The target was an AMP-binding enzyme from Nocardia, possibly a single domain of it.

Target sequence: DFQVKFRGQRIELGEIEAALLALPMVSQAVALVTGSALGDQLVAYAVPTPGNEIDPEWLRATLAETLPAYMVPAIVVALDAFPL

Starting antibody Fv, numbered sequentially along each chain: VH: EVQLQESGPSLVKPSQTLSLTCSVTGDSVTVALRSWIRKFPGNKLEYMGYIRPSGSAYYHPSLKSRISITRDTSKNQYYLQLNSVTTEDTATYYCASEPKPVWGAGTTVTVSS VL: DIVLTQSPATLSVTPGDSVSLSCRASQSISIALHWYQQKSHESPRLLIKYANTLMSGIPSRFSGSGSGTDFTLSINSVETEDFGMYFCQQKYTPLSTFGGGTKLEIK

Predicted starting complex, target first:
Amino acid sequence: DFQVKFRGQRIELGEIEAALLALPMVSQAVALVTGSALGDQLVAYAVPTPGNEIDPEWLRATLAETLPAYMVPAIVVALDAFPL
Amino acid sequence: EVQLQESGPSLVKPSQTLSLTCSVTGDSVTVALRSWIRKFPGNKLEYMGYIRPSGSAYYHPSLKSRISITRDTSKNQYYLQLNSVTTEDTATYYCASEPKPVWGAGTTVTVSS
Amino acid sequence: DIVLTQSPATLSVTPGDSVSLSCRASQSISIALHWYQQKSHESPRLLIKYANTLMSGIPSRFSGSGSGTDFTLSINSVETEDFGMYFCQQKYTPLSTFGGGTKLEIK
């Protein structure tokens, strides 16, 4: 499990990843904190299971049902595959 | 406090289009998933589809050929349009939101010749 | 679609009785099951999310359990305000499905 500090909170990135992986349309998931000109953001990436599609907005709404608000990614991104 | 309220006709003739409005107060229609759910006589519930914060909609496959869910952000409303209705579309129609579970009071629509 | 089968269809009880309502899914949905109450002429009210998480404002006499395919809503010491319909809903996939409901009525 990966724990990071984000906006004064300790966040288990693995907990976010596990919440995504519990869903049938998600085969791989990575959560991370990225820096930008506007400050750090919590972002999640998800790869679909074969034969399924990911609706990123639905996934984010679903995470908001299962995770505390501060652990909900600002952005969920669907990828066909993780880069090599 | 977020509130949802359905409005529209209570009686529609077969083959016509059923059009319903959901008025949203307490937040912007764009900040959540906004859905339509109906309850048939006999208490069966059916999730019809939703419109996303981005403005695109996702529909149940059995309704996909005749359903449309749209919105008007300036009026803070979203809409259900169901074409070519039959008596089997008689139901109480609810608008609802996710992830915060807010439901409207429901509006009963009878499809009858 | 994922089919949810609720049983019994009707449950007649006296206030003070403790009851359990069943919801069975046609395939595993992990813990992605919600329980709703709907009284006459009211909109559905969420009681339990994700199998066992009690919603704020819901009396502690309500509880949920189960995972996979078999789920239970329990009401310890039914009160008169508890009579009405109870529905389960799966939230495992985007276009969720609902059970057929259990009517809880006074004996």

All structures and binding effects described here were computed, and none were measured.

The first candidate carried light-chain I31T, in CDR-L1, and its predicted binding was much stronger than that of the starting design. Neither the isoleucine nor the smaller, polar threonine made a steady contact with the target. The one new contact put heavy-chain E98 near target E65, a pairing of like charges, so the contacts did not explain the gain. This candidate became the baseline.

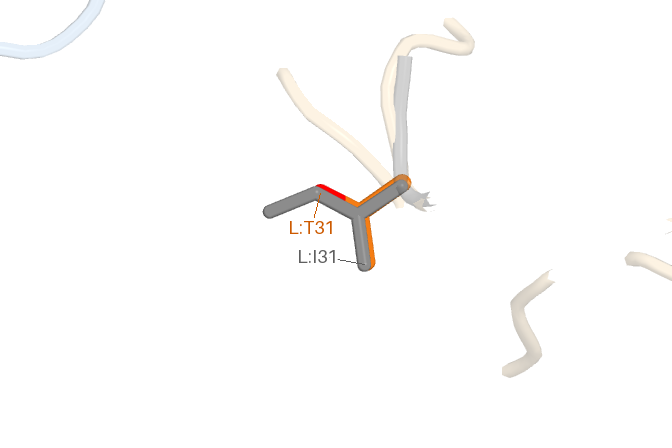
Light-chain I31T, with no target residue near enough to draw; in the close-ups, old side chains are gray, new ones orange and target residues blue. These views use one predicted model apiece and draw its polar contacts as dashes; only those that persist from model to model count as bonds in the text.

Heavy-chain R52Y and P53R, combined with light-chain Y92M, were expected to hurt binding greatly. In the baseline, R52 of CDR-H2 formed a salt bridge with target D55 and lay against E57, which P53 also touched. Y92 of CDR-L3 rested on target P24. The candidate could not be placed reliably on the target, so its contacts were unknown, although tyrosine could not have supplied the charge for the salt bridge.

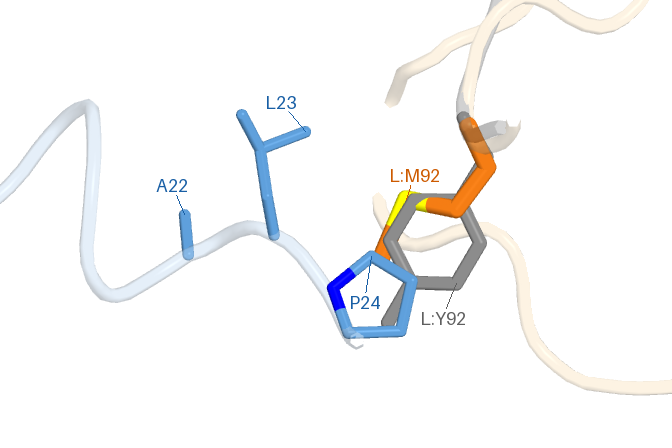
Light-chain Y92M laid onto the baseline pose, beside target A22, L23 and P24.

A candidate with heavy-chain L33A and Y50L and light-chain Y50D was expected to be a far weaker binder. Heavy-chain L33, in CDR-H1, had covered target W58 and A61, while heavy-chain Y50 touched W58 and hydrogen-bonded to D55. Light-chain Y50, in CDR-L2, had hydrogen-bonded to target E65 and leaned on E65 and T66. No dependable model of the complex emerged. Less nonpolar cover for W58, lost hydrogen bonds and an acid facing E65 were all plausible causes.

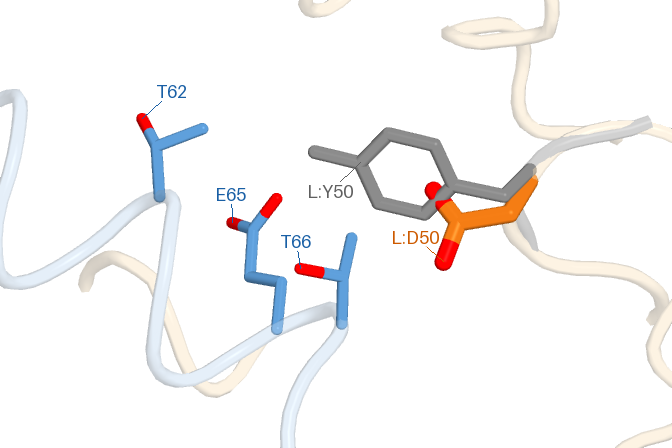
Light-chain Y50D laid onto the baseline pose, near target T62, E65 and T66.

With heavy-chain S54N and light-chain H34R and P94N, predicted binding was much weaker. S54, in CDR-H2, had held target E57 through backbone and side-chain hydrogen bonds. H34 of CDR-L1 had only grazed target E65, and P94 of CDR-L3 had sat against W58. The new binding arrangement was too uncertain to interpret, and the loss could not be assigned to one substitution.

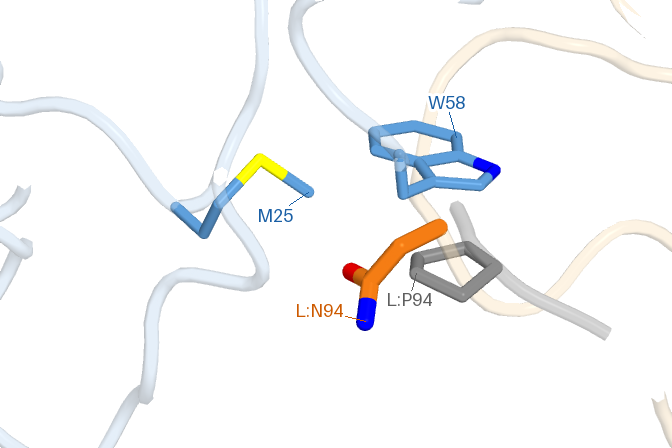
Light-chain P94N laid onto the baseline pose, with target M25 and W58.

Heavy-chain P53E and Y58T, together with light-chain K91R, left predicted binding about the same. The new glutamate made a backbone hydrogen bond to target E57 but also brought two negative charges together, effects that may have offset each other. T58, in CDR-H2, brushed target D55, where the tyrosine had made no steady contact. In CDR-L3, R91 kept the lysine's salt bridge to target E65. The baseline was retained.

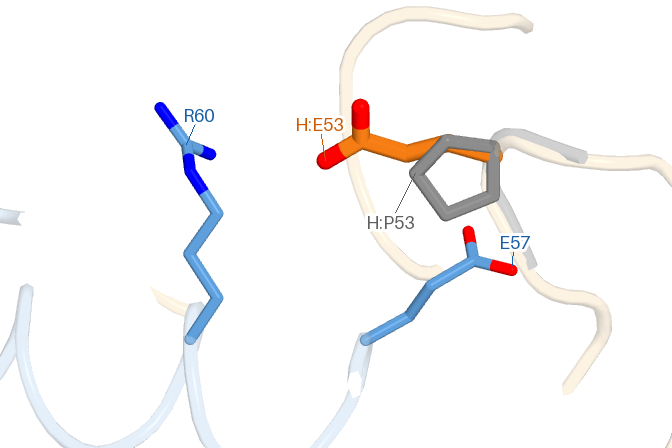
Heavy-chain P53E beside target E57 and R60.

On its own, light-chain P94S was expected to hurt binding severely. The proline had packed against target W58, whereas the serine made only a glancing contact with E65 in a shifted complex. Three heavy-chain contacts with the target also disappeared: L33 with A61, Y50 with W58, and P53 with E57. A rigid, nonpolar ring against the tryptophan therefore seemed to help seat both chains.

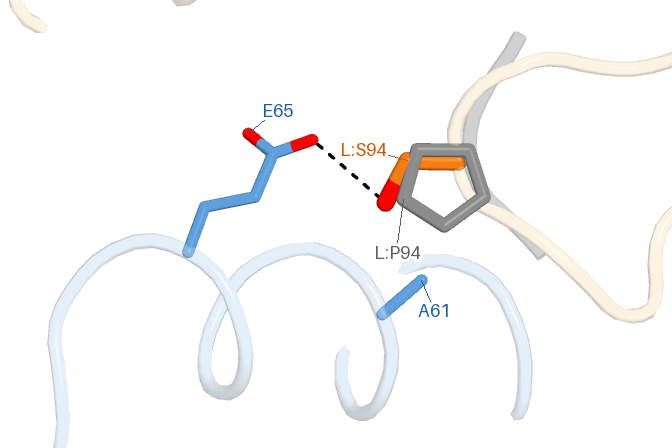
Light-chain P94S, with the baseline binder laid onto the new pose, near target A61 and E65.

Combining heavy-chain S54Y with light-chain Y50H and K91R gave much weaker predicted binding. Yet H50 reproduced the tyrosine's contacts with target E65 and T66, and R91 preserved the salt bridge. Y54 kept the backbone hydrogen bond to target E57 but traded the serine's other hydrogen bond for packing. That trade may have contributed, though such modest contact changes did not account for the size of the loss.

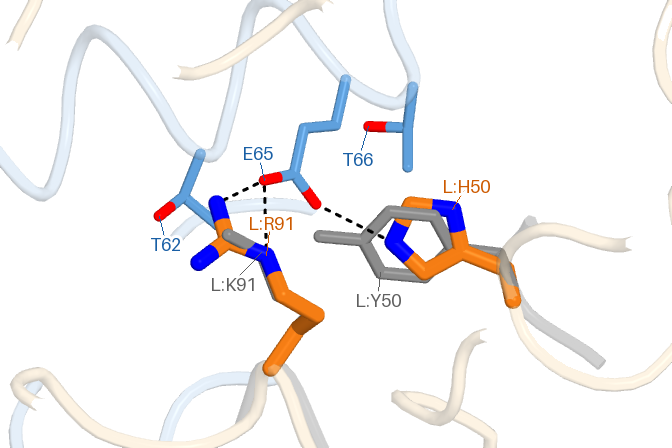
Light-chain Y50H and K91R, with target T62, E65 and T66.

The candidate carrying heavy-chain S54N alone was expected to be a weaker binder. Asparagine kept both hydrogen bonds to target E57 and added some packing, so the contacts offered no clear explanation. One possibility was that the small serine formed those bonds with better geometry.

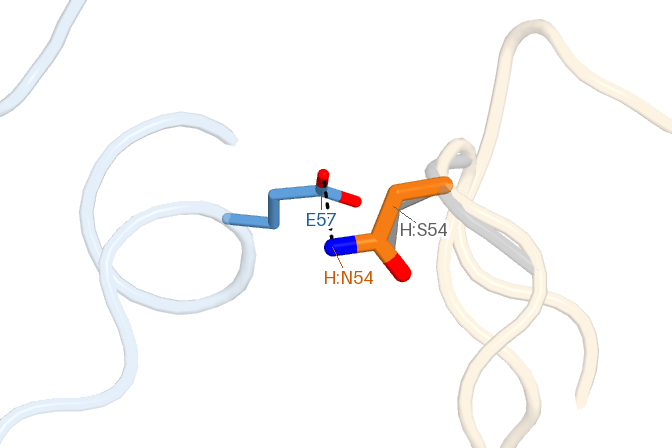
Heavy-chain S54N next to target E57.

Predicted binding became far weaker when heavy-chain Y50W, R52K and P53L were made together. The original CDR-H2 residues had engaged target D55, E57 and W58, and the altered loop yielded no trustworthy pose. Tryptophan lacks the tyrosine hydroxyl, lysine lacks arginine's broad charged tip, and leucine frees a backbone that proline restrains. Any of these differences could have mattered.

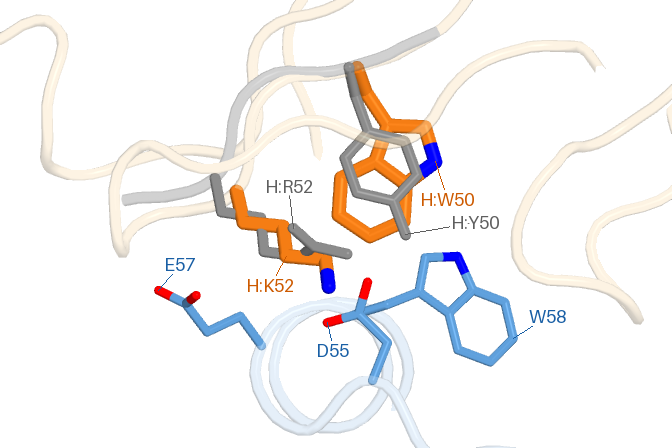
Heavy-chain R52K and Y50W laid onto the baseline pose, facing target D55, E57 and W58.

Light-chain Y92L was expected to hurt binding. Like the tyrosine, the leucine touched target P24, and it also reached M25 and N52 as the binder moved. Light-chain A32 and Y50 came against P24, and heavy-chain Y58 gained a hydrogen bond to target E53. However, heavy-chain L33 left target A61, heavy-chain Y50 left W58, and heavy-chain E98 drew away from E65. The new contacts apparently did not repay the lost packing on the target helix.

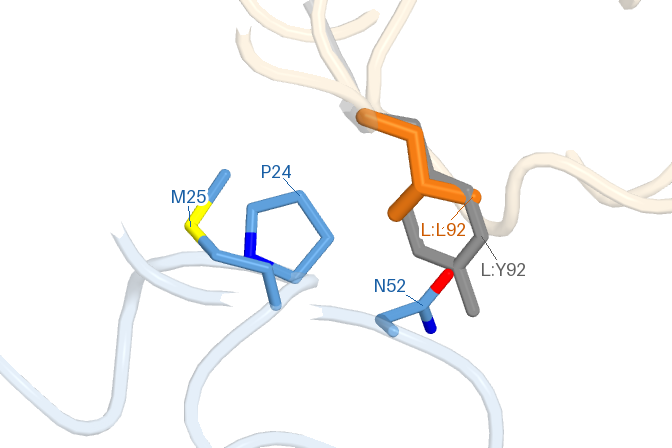
Light-chain Y92L, with the baseline binder laid onto the new pose, beside target P24, M25 and N52.

Heavy-chain R52E and S54D with light-chain P94K produced a candidate expected to be a much weaker binder. Its position on the target was unresolved. Two acids had replaced the partners of target D55 and E57, and a charged lysine had replaced the proline against W58. Charge repulsion and lost nonpolar packing were both likely liabilities.

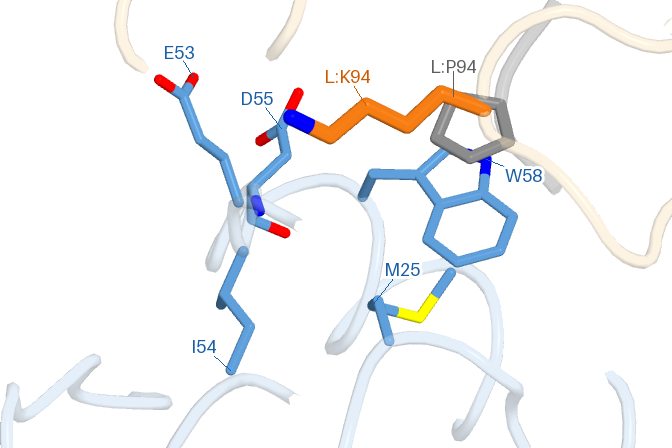
Light-chain P94K laid onto the baseline pose, among target M25, E53, I54, D55 and W58.

The single substitution heavy-chain R52H made predicted binding far weaker. With the arginine that had bridged to target D55 and lain along E57 gone, no reliable complex was obtained. Histidine is shorter and mostly uncharged at neutral pH. Since the lysine-bearing candidate had also fared badly, albeit with other changes, this acidic patch may have needed arginine's shape as well as its charge.

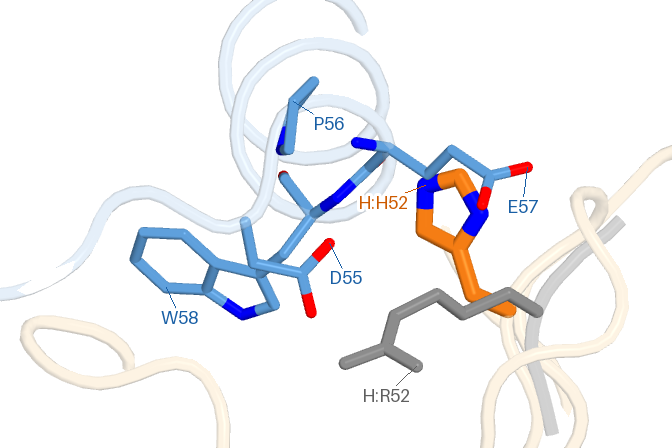
Heavy-chain R52H laid onto the baseline pose, near target D55, P56, E57 and W58.

Together, heavy-chain S54D and E98D and light-chain Y92R were expected to hurt binding badly. D54 lost the serine's hydrogen bonds to target E57, as might be expected of one acid facing another. D98, in CDR-H3, still placed a negative charge near target E65. R92 stayed on target P24 and added a hydrogen bond to the backbone of A22, but this was not enough to rescue the combination.

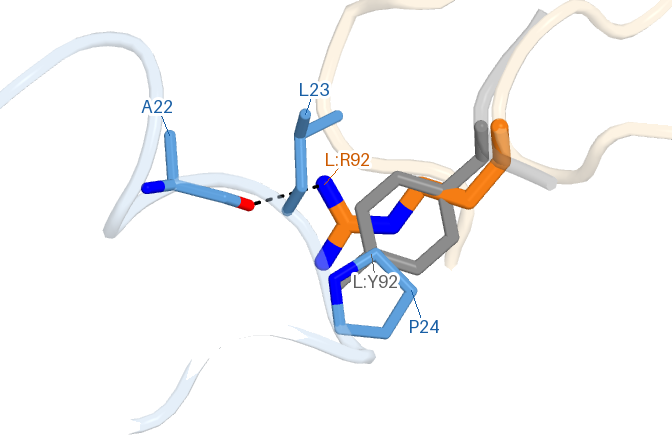
Light-chain Y92R beside target A22, L23 and P24.

For light-chain Y92K alone, predicted binding was much weaker. Lysine still touched target P24, and the only contact lost was the like-charge approach of heavy-chain E98 to target E65, which did not explain the result. Taken with the leucine candidate, it suggested that P24 was best matched by a flat aromatic ring, a common partner for proline.

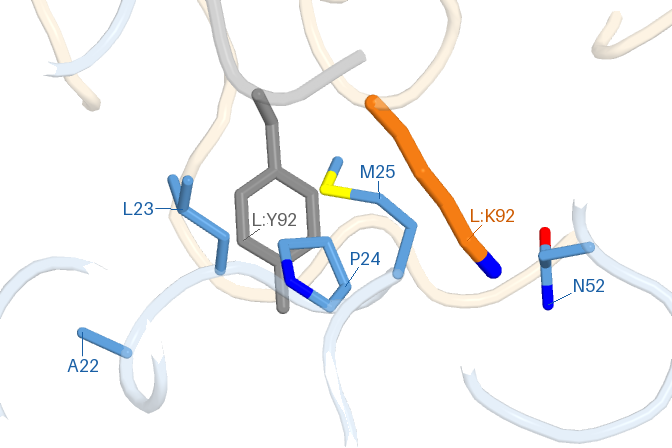
Light-chain Y92K with target A22, L23, P24, M25 and N52.

Heavy-chain P99L, in CDR-H3, was expected to make a far weaker binder. The proline had fitted against target A61 and A64, while the leucine touched A61 and E65. Heavy-chain Y50 gained packing on target D55 and heavy-chain E98 moved away from E65, but the light-chain framework residue K49 lost its hydrogen bond to the E65 backbone. The compact proline probably suited the shallow alanine surface and held the loop in shape.

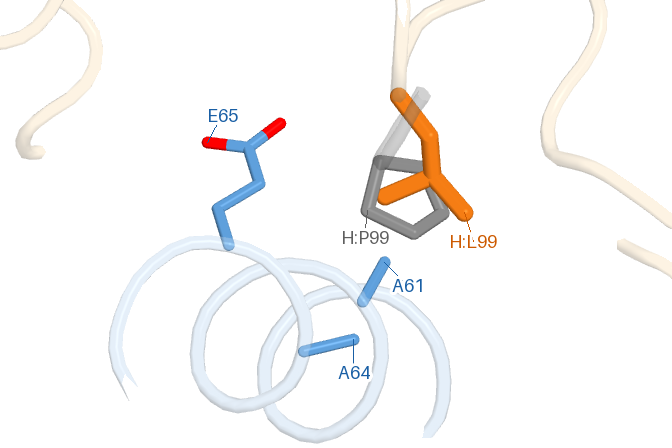
Heavy-chain P99L against target A61, A64 and E65.

With heavy-chain E98R and light-chain S30N and K91R, predicted binding was stronger. Where E98 had set a like charge near target E65, R98 formed a salt bridge, packed against that glutamate and hydrogen-bonded to T62. In CDR-L1, N30 reached the backbone of target A22 with a hydrogen bond, whereas the serine had made no steady contact. R91 maintained the bridge to E65, and heavy-chain P99 lost its contact with A61. Turning repulsion into attraction was a plausible source of the gain, but none of the three substitutions was tested alone. All were carried forward.

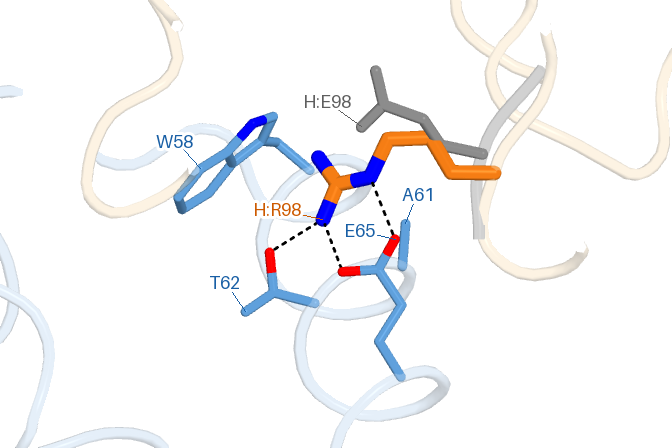
Heavy-chain E98R with target W58, A61, T62 and E65.

This candidate was the best overall, combining light-chain S30N, I31T and K91R with heavy-chain E98R. Its complex was modelled with confidence, and it was expected to be a much stronger binder than the starting design.

Final design: VH: EVQLQESGPSLVKPSQTLSLTCSVTGDSVTVALRSWIRKFPGNKLEYMGYIRPSGSAYYHPSLKSRISITRDTSKNQYYLQLNSVTTEDTATYYCASRPKPVWGAGTTVTVSS VL: DIVLTQSPATLSVTPGDSVSLSCRASQSINTALHWYQQKSHESPRLLIKYANTLMSGIPSRFSGSGSGTDFTLSINSVETEDFGMYFCQQRYTPLSTFGGGTKLEIK

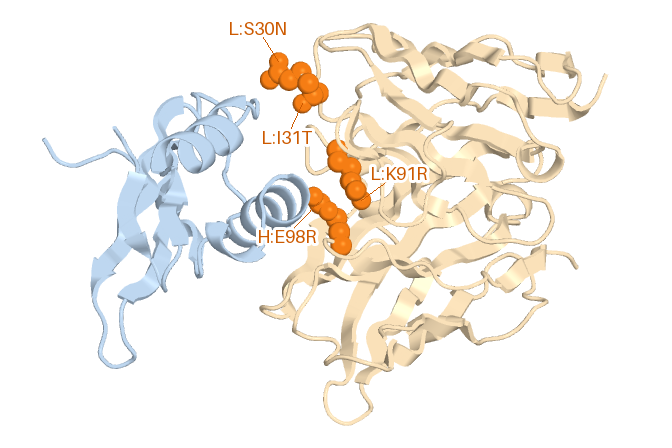
The whole final complex, with the target pale blue, the binder pale orange and side chains that differ from the start as orange spheres.

The predictions favored positive charges and hydrogen-bonding partners for the target's acids. Target D55 and E57 were best served by heavy-chain R52, the hydroxyl of heavy-chain Y50 and a small serine at heavy-chain 54. Target E65 was surrounded by heavy-chain R98, a basic residue at light-chain 91, and light-chain K49 and Y50. The nonpolar surfaces called for close-fitting side chains: heavy-chain L33 and Y50 and light-chain P94 on W58, heavy-chain P99 on A64, and aromatic light-chain Y92 on L23 and P24. Threonine was favored at light-chain 31 for reasons the contacts did not reveal, and the best design had a polar asparagine beside it, reaching target A22.

The predictions argued against replacing heavy-chain R52, the prolines at light-chain 94 and heavy-chain 99, or the ring at light-chain 92. They also discouraged enlarging heavy-chain S54 and, less conclusively, facing the target's acids with more acids. Extra contacts did not improve predicted binding when they came at the cost of packing on W58 and A61.